# A nanobody against a bacterial SprT-like domain

The surface covered on this bacterial SprT-like domain-containing protein spans loops, short stretches of strand and neighbouring helices, and mixes charged with aromatic side chains. All structures and binding effects described here are computed predictions, not measurements.

Target: MKKEGISLGELKKKLKKWQKNLLLNNWVISLKIVDFKRPDFCQSGDIKVDLKRKKATVLLTSRPFRDEEKVILHELVHLLLWDFDHFCERLALKHSRPMQGDHDKYFGKLEKQVSQLTEIYYFNYKKRTGSKT

Starting nanobody: QVQLQESGGGSVQPGGSLTLSCAASGYTDSISSMGWFRQAPGKENEGVAAIELRFGAITYADSVKGRFTISRDNAKDTVYLRMNSLKPEDTAIYYCASIIYRRSSRREKYYWGQGTQVTVSS

Folding the sequences together gives this model.
């Protein structure tokens, strides 16, 4: 699967950079380009995690768009929060039958926070590198 | 939880144009993608176009590429489907959908609009 507009090598460089910046150096993280098989045709990224082996795979859509670096960062922020997030999810669902609305609300709040952190990290990195010109 | 209101359907002659609109309300922070599906009489539901709200990835069904355009309001709660060069085979009920992604479980959740009829006939 090929990615239009940016090489896989460049994407892997961006992954390594953000892995270092997020202090995730004890993880083995790989990158794959995929065609997400979903009815909506429209997912930009995902992450698969093996917590026991400290291995993860960032998945990027083969479909064109322009924010691949931010998607990589976004998925790595999910990894950074992985243990806390999954503990909170289990606790929230343990005491009652999961209601579909409550589970959706949990993920909505998680995604909102992950997106905000992604923007903060991205902006601060670009500001620092821009100021060094 | 999420409510979707479609508008813009109707009847046109072949070659005509219509623009569908879908406004989302309720708890919209959880929406990952919005898009359009259609169901013609006697046929299965098919995806038409979708846009990922966070990063803007867009997908079209092959049958509508070059004729249909999905776009969104920058306020993030409304998407549009501009349909040009309409053909009789585009006749269907068009449904807006919003999609909430789940992490590794991949259990997406759909919220659906009520549907709007598009009829293309001479």
């Amino acid at each position: 699967m090929k990615k239009e507009g940016i090489s896989l090598g460049e994407l892997k460089k961006k992954l390594k950079k953000w892995q270092k910046n997020l202090l995730l150096n004890n993880w083995v993280i790989s990158l794959k380009i995929v065609d997400f098989k979903r009815p909506d045709f429209c997912q930009s990224g995902d992450i698969k995690v093996d917590l026991k082996r400290k291995k993860a795979t960032v998945l990027l859509t083969s479909r064109p768009f322009r924010d691949e670096e931010k998607v990589i960062l976004h998925e790595l922020v999910h990894l950074l929060l992985w243990d806390f997030d999954h503990f909170c999810e289990r606790l929230a669902l343990k005491h009652s039958r999961p209601m579909q609305g409550d589970h959706d609300k949990y993920f909505g709040k998680l995604e909102k926070q992950v997106s905000q952190l992604t923007e903060i990290y991205y902006f601060n990195y670009k500001k620092r590198t821009g100021s060094k010109t | 939880q999420v409510q979707l209101q479609e508008s813009g359907g109707g009847s046109v002659q072949p070659g005509g144009s219509l623009t569908l609109s879908c406004a989302a309300s309720g708890y919209t922070d959880s929406i990952s993608s919005m898009g359009w599906f259609r169901q013609a009489p006697g046929k299965e539901n098919e995806g038409v176009a979708a846009i990922e709200l966070r990063f803007g990835a867009i997908t079209y069904a092959d049958s509508v590429k070059g004729r249909f355009t999905i776009s969104r309001d920058n306020a993030k709660d409304t998407v549009y489907l501009r349909m040009n060069s309409l053909k009789p085979e585009d006749t269907a009920i068009y449904y807006c959908a919003s999609i909430i992604y789940r992490r590794s479980s991949r259990r997406e959740k759909y919220y659906w609009g009520q549907g709007t009829q598009v009829t293309v006939s001479s």

Numbering is sequential along each chain. Each mutant is built on and compared with the incumbent, the best design so far, and replacements are always in the nanobody.

## The CDR1 and CDR2 loops

The starting design has no reliable pose, so no contacts can be assigned to the residues changed in Asp29→Lys + Phe55→Lys. This mutant ranks lower. It also lacks a dependable pose, leaving the decline unexplained.

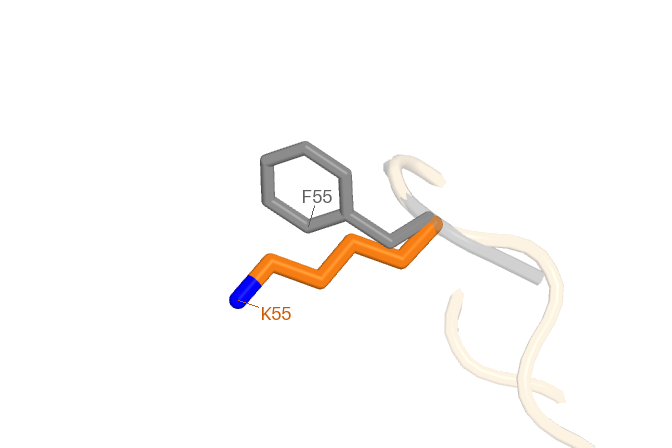
Phe55→Lys, with the old binder overlaid on the new pose, the old side chain gray and the new one orange; target residues, blue in close-ups, are too distant to appear. Here and below, any dashes link polar atoms that lie close in one sampled model; the text follows the consensus of the predictions, so the two can differ.

Arg54→Ile + Ala57→Thr changes two CDR2 residues whose partners are likewise unknown. Predicted binding is essentially unchanged. The placement remains uncertain, and the starting design stays the incumbent.

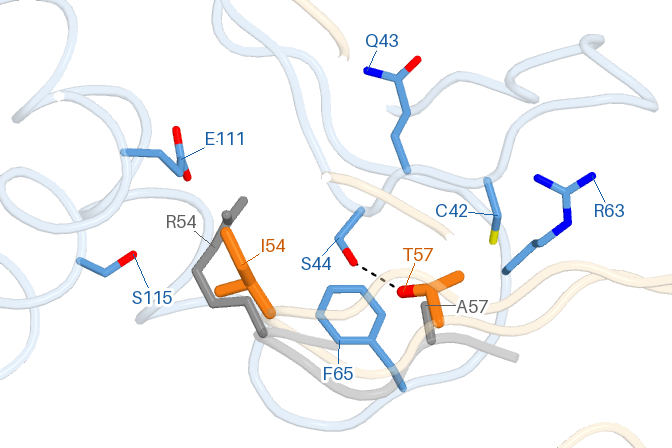
Arg54→Ile + Ala57→Thr near target Cys42, Ser44, Phe65 and Glu111.

## CDR3 and its neighbours

Lys109→Trp replaces a CDR3 residue that also has no assignable contacts. The mutant ranks far higher and becomes the incumbent. A defined pose emerges, with Trp109 lying against target Pro39, Phe41 and Cys42 and hydrogen bonding to the Pro39 backbone. A rigid ring with a hydrogen-bond donor probably anchors this nonpolar patch better than a flexible, charged chain.

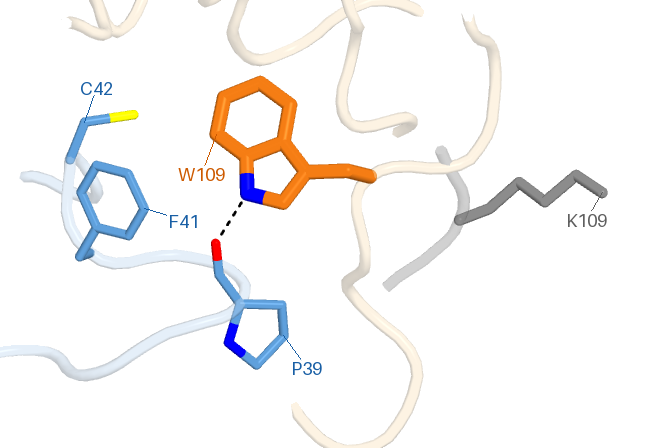
Lys109→Trp beside target Pro39, Phe41 and Cys42, with the old binder overlaid on the new pose.

Ser32→Asn + Trp109→Lys alters a CDR1 serine without a steady partner and removes the ring from the target's Pro39 patch. Predicted binding is greatly reduced. Asn32 finds no lasting contact, Lys109 pairs with target Asp104, and binder Tyr27, Tyr101 and Tyr110 lose interactions. Given the previous mutant, losing tryptophan is the likely cause.

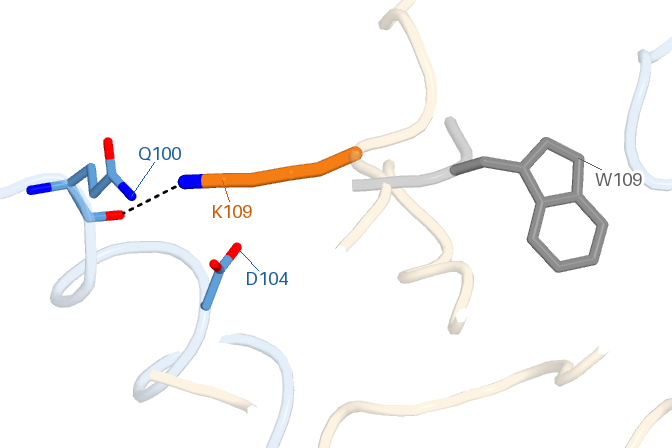
Trp109→Lys near target Gln100 and Asp104, with the old binder overlaid on the new pose.

Tyr27→Trp + Tyr101→Trp enlarges two rings, the first resting on target Asp104 and Lys105, the second on Phe107 and Glu111. The pair is predicted to be highly damaging. Trp101 keeps its partners and Trp27 trades Asp104 for Gly101, but binder Arg102 and Ser104 lose contacts. The added bulk may displace CDR3.

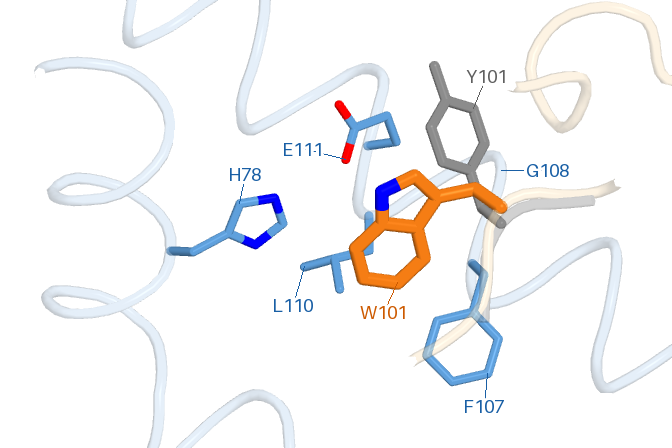
Tyr101→Trp beside target Phe107, Gly108 and Glu111.

In Arg102→Thr + Tyr110→Trp, the outgoing arginine lies along target His103 and Phe107 and forms a salt bridge with Asp104, while the tyrosine hydrogen bonds to Gln100. The mutant ranks far worse. Thr102 only grazes Phe107, Trp110 scarcely reaches Gln100, and the pose shifts. Losing the arginine's reach and charge is a plausible cause, though not an isolated one.

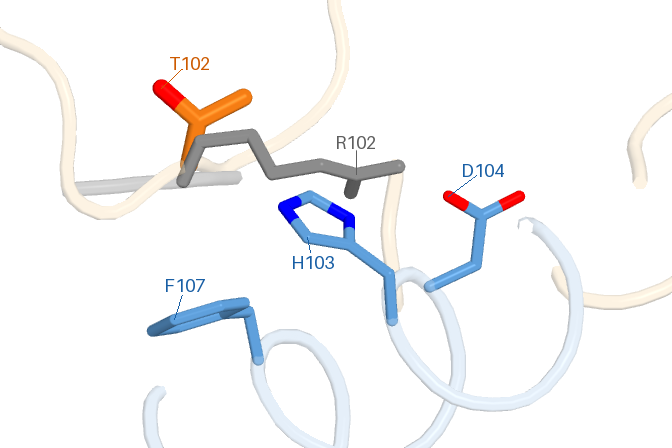
Arg102→Thr beside target His103, Asp104 and Phe107.

## Around the target's Pro39–Asp46 segment

Ser104→Asn + Trp109→Tyr changes a serine hydrogen bonded to target Asp46 and the ring covering Pro39, Phe41 and Cys42. This mutant is expected to be a weaker binder. Asn104 has no stable partner, and Tyr109 moves to target Asp40, bonding to its backbone. Either the missing serine bond or the smaller ring could be responsible.

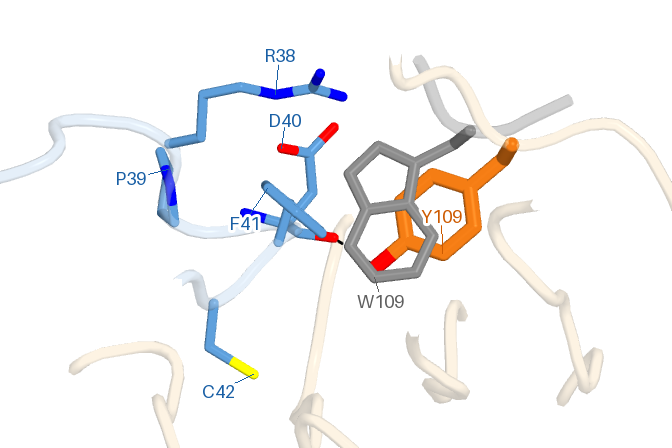
Trp109→Tyr beside the target loop from Arg38 to Cys42.

Asp29→Tyr + Arg107→Asn replaces residues that form salt bridges with target Lys112 and Asp40, respectively. The mutant ranks much lower. Tyr29 leans on target Gly108 and Lys112, while Asn107 touches Phe41 and makes a backbone hydrogen bond with Arg38. These neutral contacts apparently cannot make up for two charge pairs.

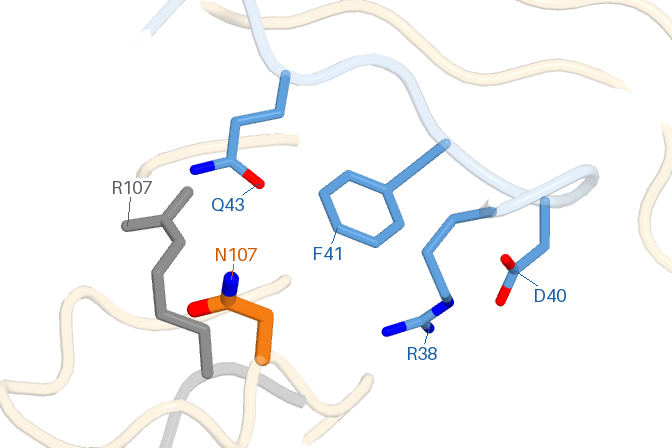
Arg107→Asn near target Arg38, Asp40 and Phe41.

Ala57→Val + Tyr110→Ser involves an alanine touching target Ser44 and the tyrosine bonded to Gln100. Predicted binding is improved, and both replacements enter the incumbent. Val57 contacts target Cys42, Ser44, Thr61, Arg63 and Phe65, and binder Phe55 gains contact with Phe65, whereas Ser110 has no steady partner. The branched valine plausibly fills a hollow that alanine leaves open, although its contribution is not tested alone.

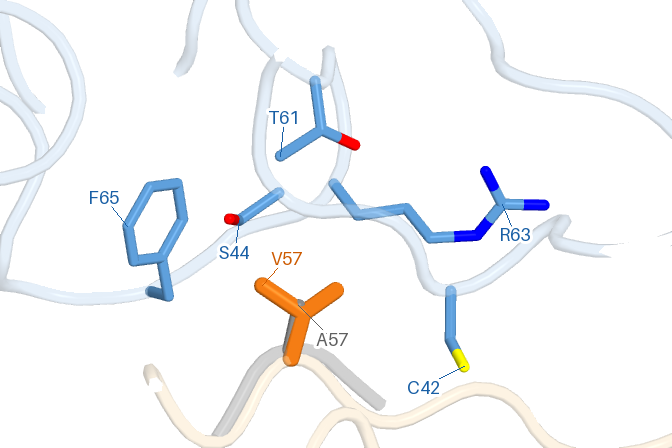
Ala57→Val among target Cys42, Ser44, Thr61, Arg63 and Phe65.

## CDR3 against the helix bearing target Phe107

Tyr101→Phe removes the hydroxyl from the ring that rests on target Phe107 and Glu111. The replacement is predicted to be tolerated, with no clear gain, so the incumbent keeps tyrosine. Phe101 holds the same partners, suggesting that the hydroxyl contributes little.

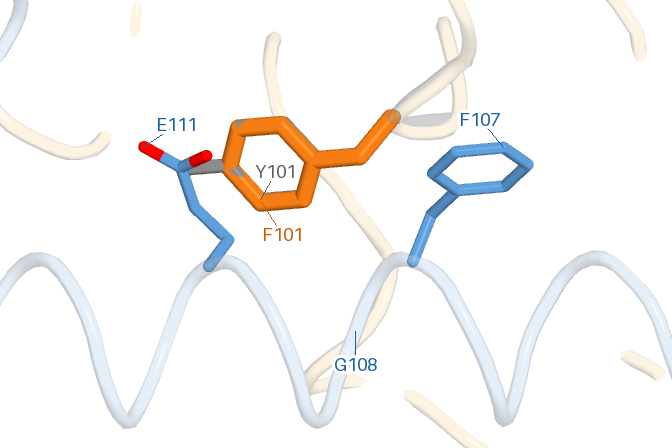
Tyr101→Phe beside target Phe107, Gly108 and Glu111.

Ile100→Pro + Ser105→Glu changes an isoleucine lying against target Asp104 and a serine with no consistent contact. The pair is predicted to be advantageous and is carried forward. Pro100 merely brushes Asp104 and Glu105 has no steady partner, but binder Arg102 gains a hydrogen bond to the backbone of target Gln100, which binder Tyr111 now also touches. The benefit seems indirect, perhaps because proline restricts the shape of CDR3.

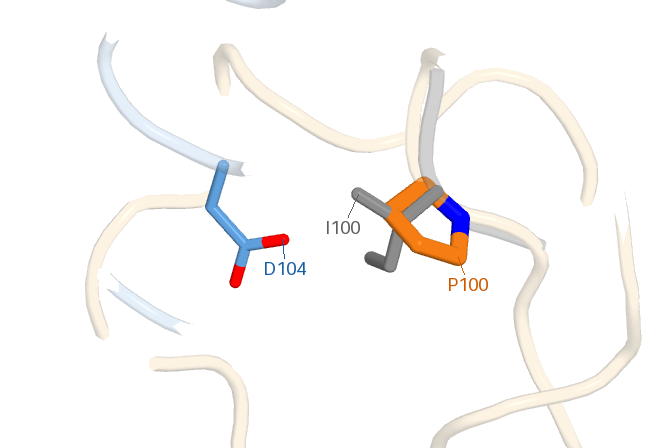
Ile100→Pro beside target Asp104.

In Ile51→Met + Arg102→Leu, the isoleucine hardly reaches target Cys42, whereas the arginine engages Gln100, His103, Asp104 and Phe107. The mutant ranks worse. Met51 remains marginal and Leu102 retains only Phe107, although binder Arg106 gains a salt bridge with target Glu89. Like threonine, leucine cannot supply the arginine's charge pairing, which probably accounts for the decline.

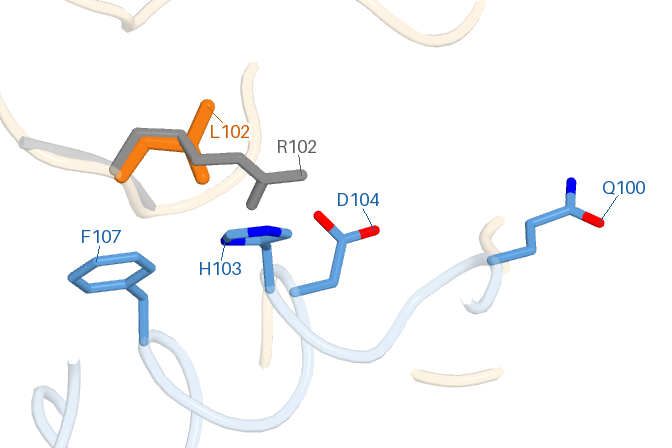
Arg102→Leu near target Gln100, His103, Asp104 and Phe107.

## Contacts around target Asp104 and Phe65

Ser30→Asp + Val57→Thr replaces a serine touching target Asp104 and the valine seated between Cys42 and Phe65. A much weaker binder is expected. Asp30 brings a negative charge close to Asp104, while Thr57 hydrogen bonds to target Ser44 but loses Thr61 and Phe65. Charge repulsion and poorer nonpolar packing may both contribute.

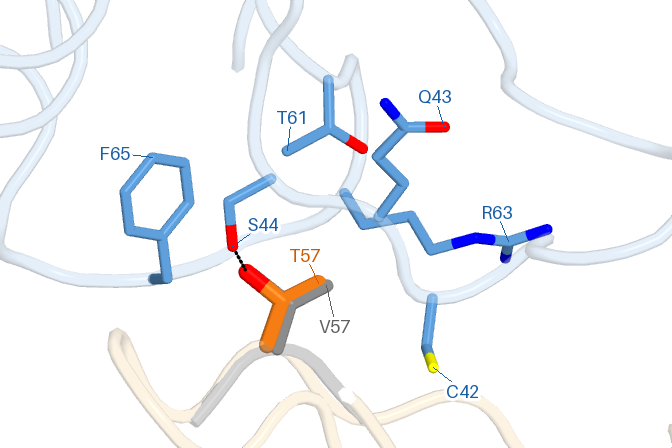
Val57→Thr near target Cys42, Ser44, Arg63 and Phe65.

Ser30→Gly + Tyr101→Ser trims the same serine and the ring on target Phe107 and Glu111. Predicted binding is sharply reduced. Gly30 only skims target Asp104 and Gly108, Ser101 keeps Phe107 alone, and binder Arg54, Phe55 and Arg102 lose interactions. The smaller residues probably leave the helix poorly covered, loosening neighbouring contacts.

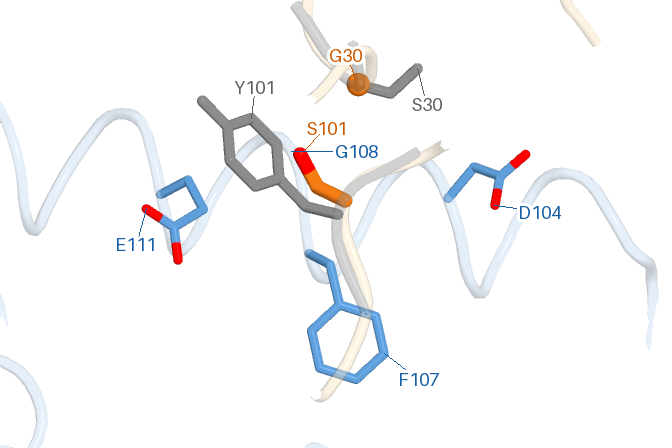
Ser30→Gly + Tyr101→Ser near target Asp104, Phe107, Gly108 and Glu111.

Phe55→Pro + Arg103→Asn changes a ring surrounded by target Ser44, Phe65, Asp67, Lys70, Val71 and His74, and an arginine that pairs with Asp85 and Glu89 and lies against His86 and Phe107. The mutant ranks far lower. No reliable pose remains, plausibly because an extensive packing contact and two salt bridges are removed together.

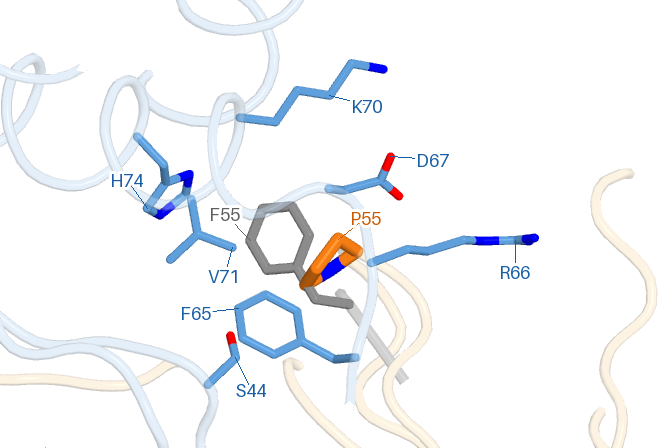
Phe55→Pro near target Ser44, Phe65, Lys70, Val71 and His74.

## What the target asks of a binder

The best design carries Ala57→Val + Ile100→Pro + Ser105→Glu + Lys109→Trp + Tyr110→Ser. It ranks far above the start, and its interface is predicted with confidence.

Final nanobody: QVQLQESGGGSVQPGGSLTLSCAASGYTDSISSMGWFRQAPGKENEGVAAIELRFGVITYADSVKGRFTISRDNAKDTVYLRMNSLKPEDTAIYYCASIPYRRSERREWSYWGQGTQVTVSS

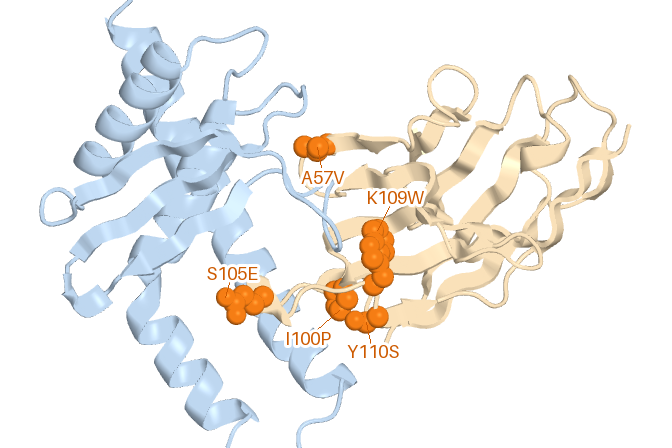
The final complex, with the target pale blue, the binder pale orange and side chains that differ from the start as orange spheres.

The predictions favor tryptophan at binder position 109, against target Pro39, the only gain traced to a single replacement. Support for other positions comes mostly from paired replacements and modelled contacts. These point to valine at 57 and phenylalanine at 55 around target Phe65, and to tyrosine or phenylalanine at 101 over Phe107. Proline at 100, glutamate at 105 and serine at 110 accompany gains while making little direct contact.

The favored polar contacts are complementary. Binder arginines 102, 103 and 107 meet target Asp104, Asp85 with Glu89, and Asp40, respectively. Binder Asp29 pairs with target Lys112, and binder Ser104 bonds to target Asp46. The predictions argue against neutralizing these salt bridges, placing an acid at binder position 30 beside target Asp104, enlarging the rings at 27 and 101 together, or stripping the rings from 55, 101 or 109.